Researcher: The target is a response regulatory domain-containing protein from unclassified Verrucomicrobiota.

Target sequence: MSDERTRDSYNSGRRLRILVVEDHSDTLQALSRLLSHFGHEISLADGAQNALNIINSKEFDVVLCDIALPDGSGYDVIAEAKRRRPIKAVALTGFSATEDIERGKKAGFDFHLSKPVDFHELRAVLGQIAA

Starting minibinder: PPPPPPSSSSEEEEEEEELEMMLLVAEYRKLQKRQMKRELEILRRRRRRNGGGDDGDDDRYAFFKRNYRISISIYNRYVRRYLRFRRQ

Predicted complex (target, then binder):
């Protein structure tokens, strides 16, 4: 029956290399622990410039990026990341207005999640990417 | 008779792992909400310091709080630009 496949679809996805860009350290660490619990390899950036530096030195499958960063814009981070290689970009936004979603699509965000981020929704997005 | 299998241990491990996940999820959600509340309070304090001569800023804050559930991105720009974005 299909029930035996439910756990496997969530856990059998490929292990992803994920860059998380979030300026609040406690939130960043909590998300890191969650994603590592599911076997992903996590790198952390606490701002736009830090994220750009890391993108230049390491390879990633996914970037989870807050759009509003204290020293820049998540849009610029994603634009640079996608110029370098094919990655999937997930926007973390405290705003769900249509204009921000359209700007995110132009910058190359593949998915958008509203803060506070529901972890089940995040896990589902990551599962789609790992398939 | 062989020793019993660790069957209760396996079920306890699955329950313990699920509980750990639930606690990590709850902590992440609580921290996010706490951060959003702090940012709202920062905007409220700026309005009080600056609001002595500009009642329009109070109206814009109340409008965003009531109608849009403030986005962190817009909130940060709003605070830094002294509520100018809404006139565009």
């Amino acid at each position: 029956m299909s029930d035996e496949r439910t756990r496997d679809s969530y856990n059998s996805g490929r292990r992803l290399r994920i860059l998380v860009v979030e300026d609040h350290s406690d939130t960043l660490q909590a998300l890191s622990r969650l994603l590592s619990h599911f076997g992903h390899e996590i790198s952390l950036a606490d701002g736009a410039q830090n994220a750009l530096n890391i993108i230049n030195s390491k390879e990633f499958d996914v970037v989870l990026c807050d759009i509003a960063l204290p020293d820049g814009s998540g849009y610029d981070v994603i634009a640079e990341a996608k110029r370098r290689r094919p990655i999937k970009a997930v926007a973390l936004t405290g705003f769900s207005a249509t204009e921000d979603i359209e700007r995110g699509k132009k910058a190359g965000f593949d998915f958008h999640l509203s803060k506070p981020v529901d972890f089940h929704e995040l896990r589902a997005v990551l599962g789609q990417i790992a398939a | 008779p062989p020793p019993p299998p660790p069957s209760s241990s396996s079920e306890e491990e699955e329950e313990e792992e699920e509980l750990e996940m639930m606690l990590l999820v709850a902590e992440y959600r609580k921290l996010q909400k706490r951060q959003m509340k702090r940012e709202l309070e920062i905007l409220r304090r700026r309005r009080r310091r600056n609001g002595g001569g500009d009642d329009g800023d109070d109206d814009r804050y109340a409008f965003f709080k009531r109608n849009y559930r403030i986005s962190i991105s817009i909130y940060n720009r709003y605070v830094r630009r002294y509520l100018r974005f809404r006139r565009q």

Modeller: All structures and binding outcomes here are computed predictions, not experimental measurements.

Researcher: What do the binder swaps L24Q, Q32Y and I70D do?

Modeller: The design ranks lower, so the start remains the parent. Two hydrophobic side chains, one on each helix, turn polar, while a first-helix glutamine turns aromatic. Neither binder is placed reliably on the target, so contacts cannot explain the drop.

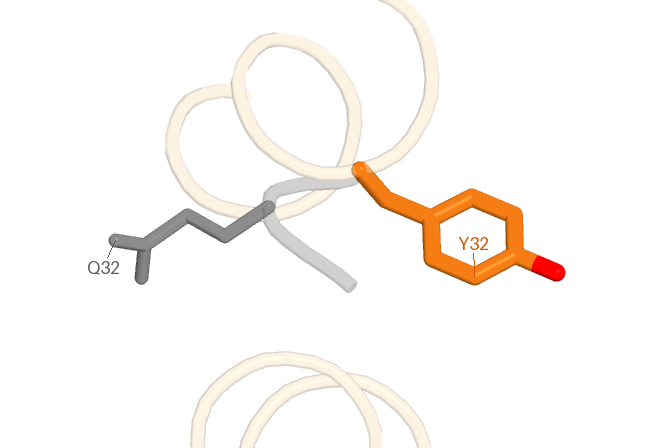
Q32Y, with the old binder laid onto the new pose and no target residue near enough to draw; close-ups show old side chains gray, new ones orange and target residues blue. These views use one predicted model apiece and draw its polar contacts as dashes; the discussion ignores those that don't recur across predictions.

Researcher: What about Q35H and E39I, in the first helix?

Modeller: They are predicted to be beneficial, and this design becomes the parent. A credible pose appears, with binder His35 against target His24, while binder Ile39 finds no lasting partner. Ring-to-ring packing may help, but either swap could be responsible.

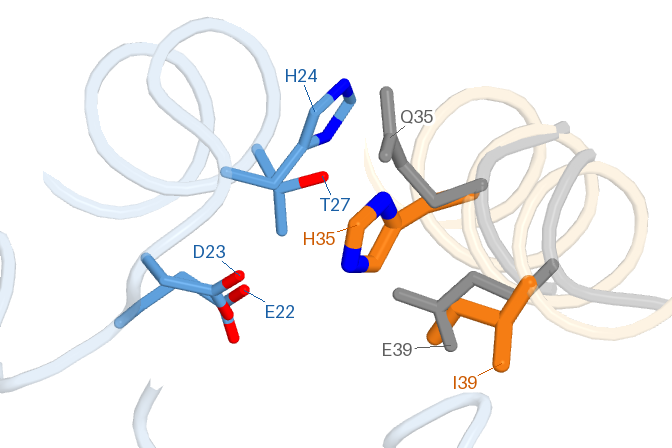
Q35H and E39I, with target Glu22, Asp23, His24 and Thr27.

Researcher: And E17K with M21E, earlier in that helix?

Modeller: The pair is predicted to boost binding, and both carry forward. The pose shifts, and binder position 17, previously unengaged, now touches target His37 and hydrogen-bonds to it through its own backbone. Binder Glu21 keeps methionine's contacts with target His37 and Phe38 and adds a salt bridge to target Arg123. Glutamate can pack with its carbon stem while its tip pairs with a positive charge.

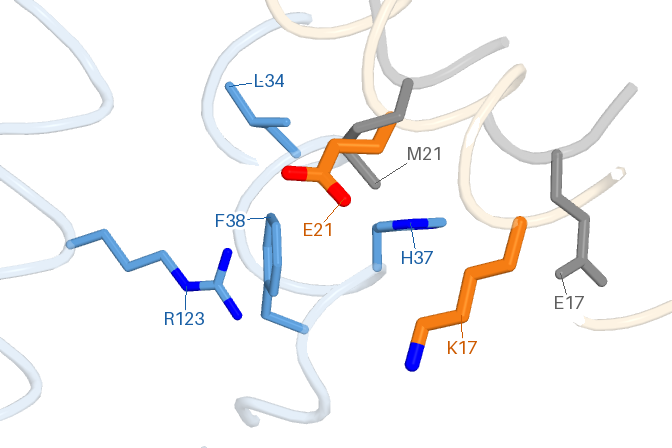
M21E and E17K, with target Leu34, His37, Phe38 and Arg123.

Researcher: How do Y28W, R29Q and N67R fare?

Modeller: This design ranks far higher and becomes the parent. Binder Trp28 retains tyrosine's contacts with target Thr27, Ala30, Leu31, Leu34 and Val117 and also reaches Phe119 and Leu122, so the larger ring plausibly fills this hydrophobic patch better. Two idle binder positions engage: Gln29 hydrogen-bonds to the target backbone at Val117 and Phe119, and Arg67, on the second helix, rests against target Pro116.

As the pose shifts, binder Leu31 meets target Thr27, binder Phe63 meets target Gly94, and binder His35 hydrogen-bonds to target His24. No single swap can take the credit.

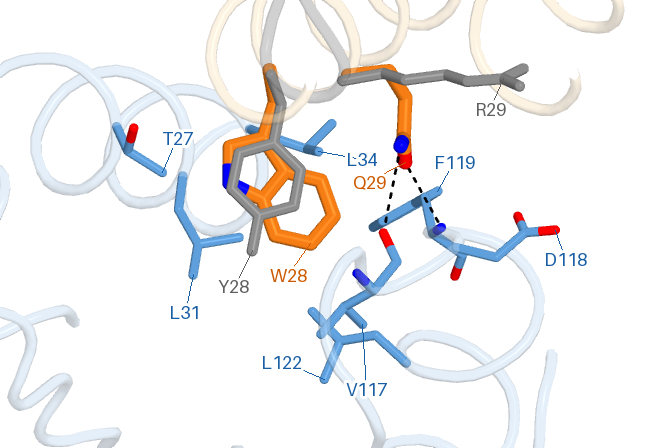
Y28W and R29Q, with target residues including Leu34, Val117, Phe119 and Leu122.

Researcher: What happens with L31H, F63M and I74K?

Modeller: They are predicted to diminish binding, so the parent stays. Binder His31 adds a backbone hydrogen bond to target Thr27, and binder Lys74 a salt bridge to target Asp118. But binder Met63 lacks the ring's contact with target Gly94, binder Trp28 leaves target Thr27, and the hydrogen bonds to target Phe119 and His24 from binder Gln29 and His35 disappear. The losses apparently outweigh the gains.

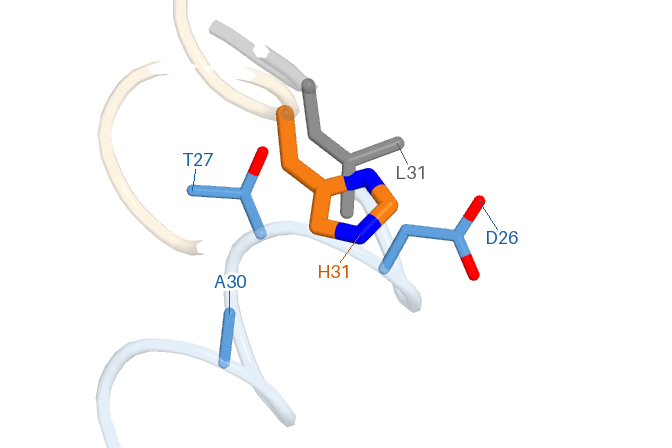
L31H, with target Asp26, Thr27 and Ala30.

Researcher: And L24A with F63Y?

Modeller: The pair is predicted to be strongly deleterious and is dropped. No dependable pose remains. In the parent, binder Leu24 lies against target Arg33, Leu34 and His37, and binder Phe63 against target Gly94 and Phe95. Alanine may be too short to cover that target helix, though tyrosine's added hydroxyl could also matter.

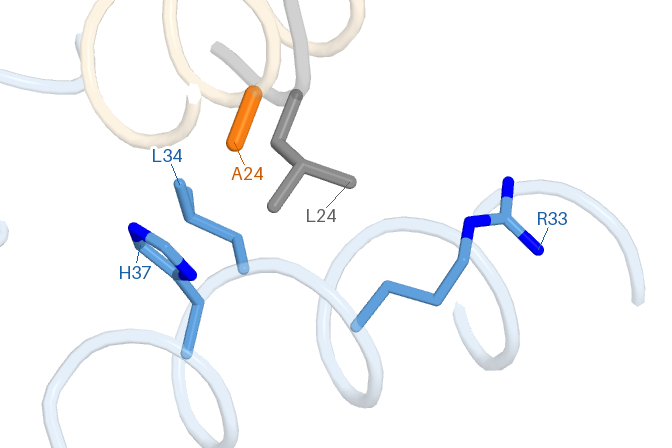
L24A, with target Arg33, Leu34 and His37.

Researcher: What about D59N, R60M and R67T, all in the second helix?

Modeller: The design ranks far lower than the parent. Binder position 59 has no stable contact either way, but the two arginines touch target Phe95 and Pro116, and their shorter replacements do not. The pose moves and binder Trp28, Gln29 and Leu31 lose contacts too, suggesting that the second helix helps position the first.

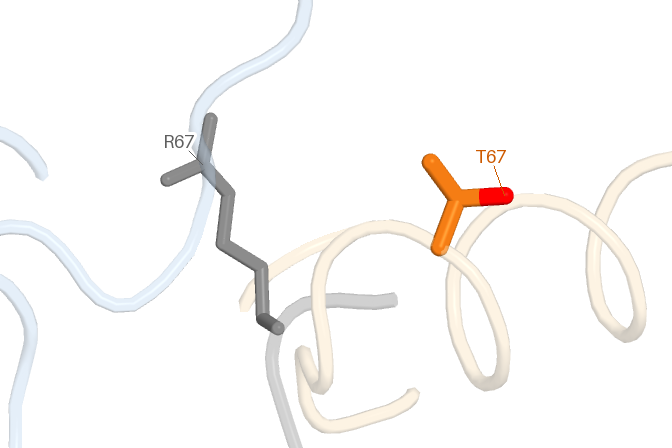
R67T, with the old binder laid onto the new pose and no target residue close enough to show.

Researcher: How about W28M, R60Y and R67Y?

Modeller: They are predicted to diminish binding sharply and are not kept. The binder has no reliable placement. Methionine probably cannot cover the target's hydrophobic patch as tryptophan's broad ring does, but the arginines beside target Phe95 and Pro116 are also replaced, so the cause is unresolved.

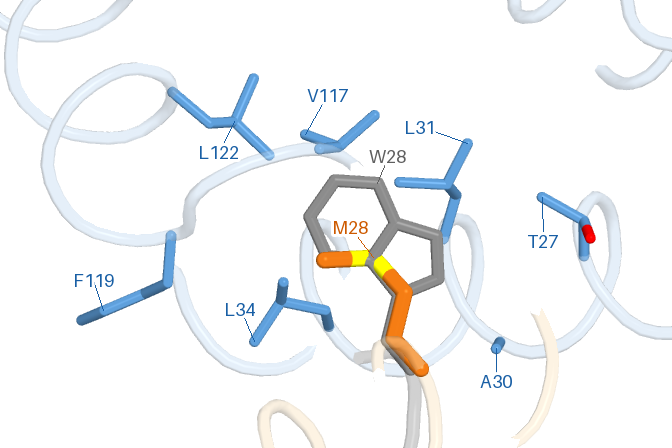
W28M, with target residues including Leu31, Leu34, Val117 and Phe119.

Researcher: What do E20L, E21Y and Y78K give?

Modeller: A design that ranks far lower, with an uncertain pose. In the parent, binder Glu20 touches target His37, binder Glu21 pairs with target Arg123, and binder Tyr78 hydrogen-bonds to target Asp118 and the backbone of His120. Losing both acids, or exchanging the phenol for a flexible lysine, may undo that arrangement.

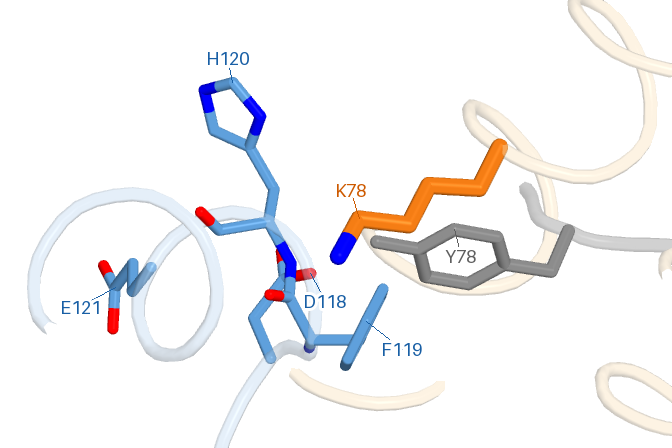
Y78K laid onto the parent's pose, with target Asp118, Phe119, His120 and Glu121.

Researcher: And G56Y with Y78W?

Modeller: These second-helix swaps are predicted to be strongly deleterious, so the parent stands. The binder no longer settles convincingly. Its Gly56 has no regular target partner to lose, whereas tryptophan at 78 lacks tyrosine's hydrogen-bonding hydroxyl. That may be the cost, although replacing glycine could also disturb the binder's shape.

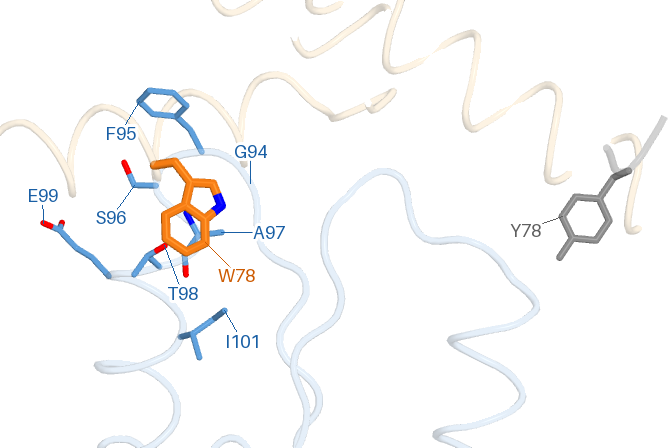
Y78W laid onto the parent's pose, with target residues including Gly94, Phe95 and Ser96.

Researcher: What about R60E and F64N?

Modeller: They are predicted to be neutral, leaving the parent in place. Both binder positions let go of target Phe95, and binder His35 moves its hydrogen bond from target His24 to Asp26. Those two contacts with the target's ring therefore seem dispensable here.

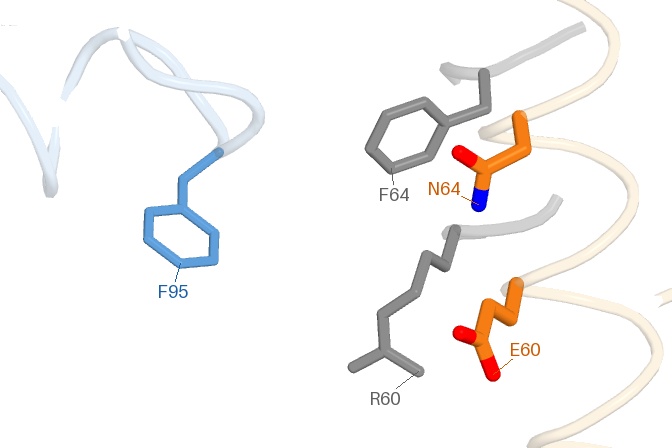
F64N and R60E, with target Phe95.

Researcher: How do E21D, D59K and F63Y compare?

Modeller: The design ranks about level with the parent and is not adopted. The shorter binder Asp21 loses the bridge to target Arg123 but hydrogen-bonds to target His37 and still touches Phe38. Binder Tyr63 keeps its ring contacts and adds a hydrogen bond to the backbone of target Gly94. Binder Lys59 only grazes target Phe95, and binder Ile70 leaves target Pro116. Gains and losses may cancel.

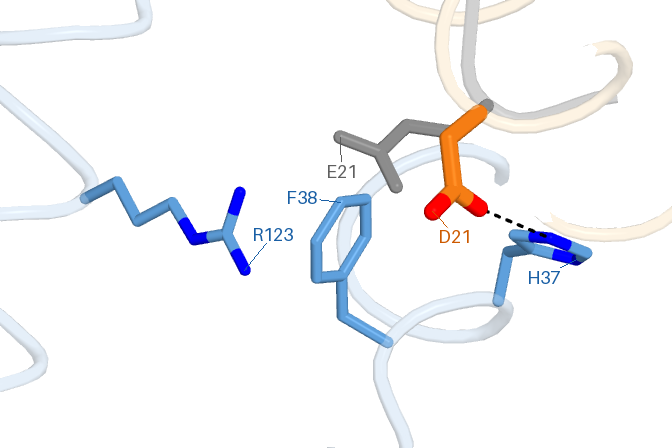
E21D, with target His37, Phe38 and Arg123.

Researcher: And R60E together with F63Y?

Modeller: This combination is predicted to diminish binding greatly and is discarded. Both positions lose target Phe95 as the pose shifts. New salt bridges join binder Glu27 and Arg67 to target Arg33 and Asp23, respectively. Binder Trp28 gains a hydrogen bond to the target backbone but loses target Leu122, and binder Val25 loses target Leu34. Each swap also appears in a neutral design, and the contacts do not explain why pairing them moves the binder.

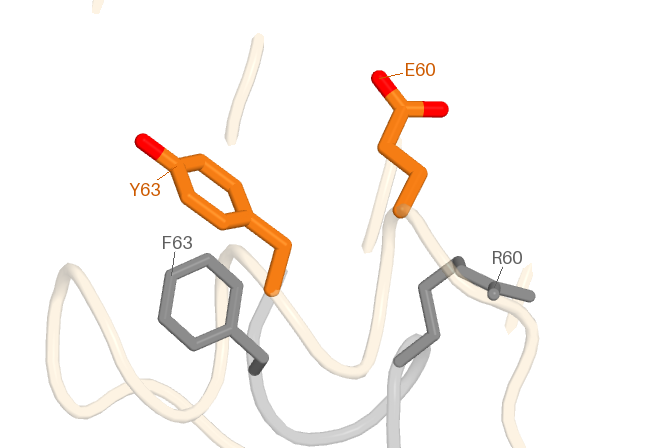
F63Y and R60E, with the old binder laid onto the new pose and no target residue within drawing range.

Researcher: What about R60E with S71G?

Modeller: The predicted effect is neutral, and the parent is unchanged. Here binder Glu60 stays against target Phe95. Binder Gly71, lacking a side chain, only brushes target Pro116, while binder Ile70 loses that proline and binder Leu31 loses target Thr27. This much loosening appears tolerable.

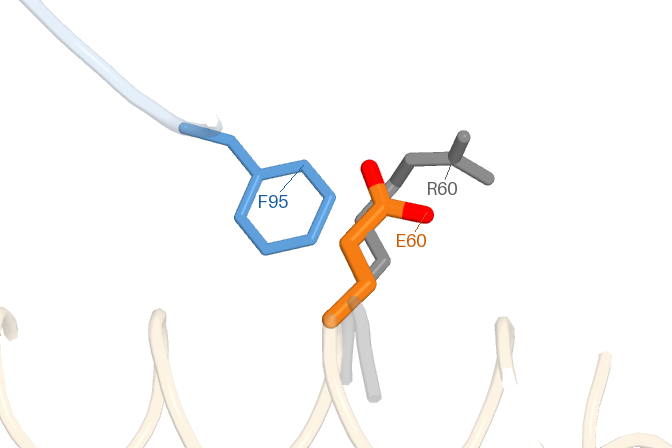
R60E, with target Phe95.

Researcher: What do Q29P and I74L do?

Modeller: The design ranks far lower and is set aside. No trustworthy pose emerges. Proline cannot make binder Gln29's hydrogen bonds to the target backbone and tends to disrupt helices. That seems a likelier cause than the conservative swap beside target Asp118, though neither is isolated.

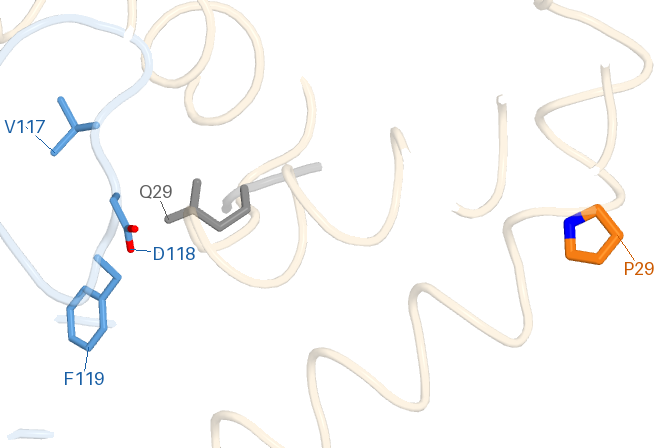
Q29P laid onto the parent's pose, with target Val117, Asp118 and Phe119.

Researcher: And E21M with F63Y?

Modeller: They are predicted to be neutral, so neither carries forward. Binder Met21 touches target His37 and Phe38 without the salt bridge, binder Tyr63 again hydrogen-bonds to target Gly94, and binder Ile70 loses target Pro116. The bridge seems optional, at least alongside this tyrosine.

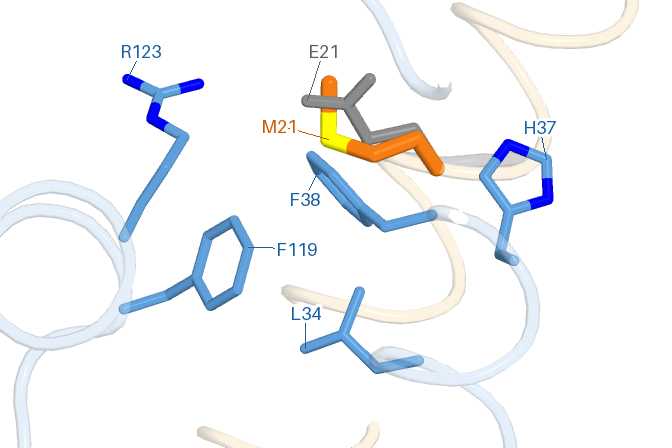
E21M, with target residues including His37, Phe38 and Arg123.

Researcher: How about L24M with F63Y?

Modeller: The pair is predicted to be strongly deleterious, and the parent is retained. The binder's placement becomes uncertain. Both alanine and methionine at binder position 24 accompany large drops, suggesting that branched leucine suits target Arg33, Leu34 and His37. Both come with F63Y, however, whose effect may depend on its partners.

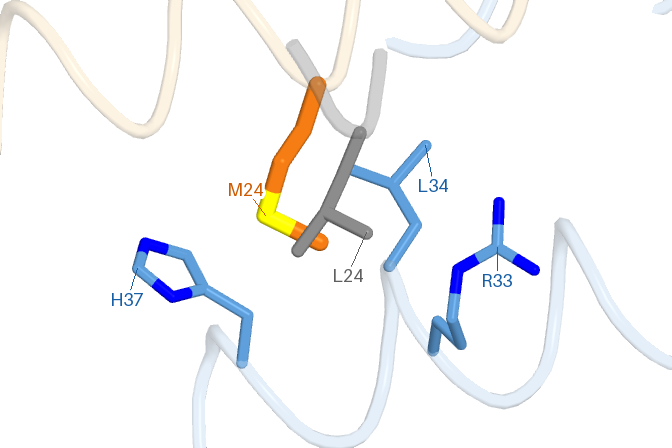
L24M, with target Arg33, Leu34 and His37.

Researcher: Which design comes out best overall?

Modeller: The one carrying E17K, M21E, Y28W, R29Q, Q35H, E39I and N67R. It ranks far higher than the start, with a confidently predicted interface.

Its sequence: PPPPPPSSSSEEEEEEKELEEMLLVAEWQKLQKRHMKRILEILRRRRRRNGGGDDGDDDRYAFFKRRYRISISIYNRYVRRYLRFRRQ

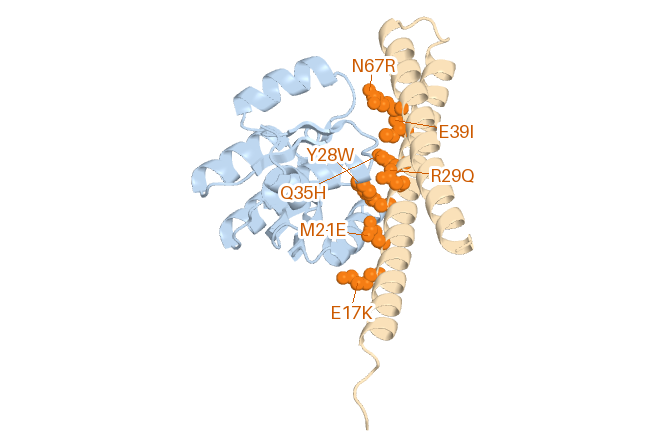
The whole final complex, with the target pale blue, the binder pale orange and side chains that differ from the start as orange spheres.

Researcher: What does this target want from a binder?

Modeller: On the binder's first helix, the predictions favor a large aromatic, Trp28, against the hydrophobic patch, with Leu24 and Val25 beside it. They also favor an amide, Gln29, that joins binder Gln32 in hydrogen-bonding to the target's loop backbone, and binder His35 against target His24. Binder position 21 can accommodate glutamate, aspartate or methionine.

On the second helix, they favor Phe63 against target Phe95, a long Arg67 against target Pro116, and Tyr78 hydrogen-bonding to target Asp118. Since the swaps come in groups, these preferences are inferences. The predictions argue against shrinking binder Trp28, putting proline at 29, replacing Leu24 or Tyr78, or combining R60E with F63Y.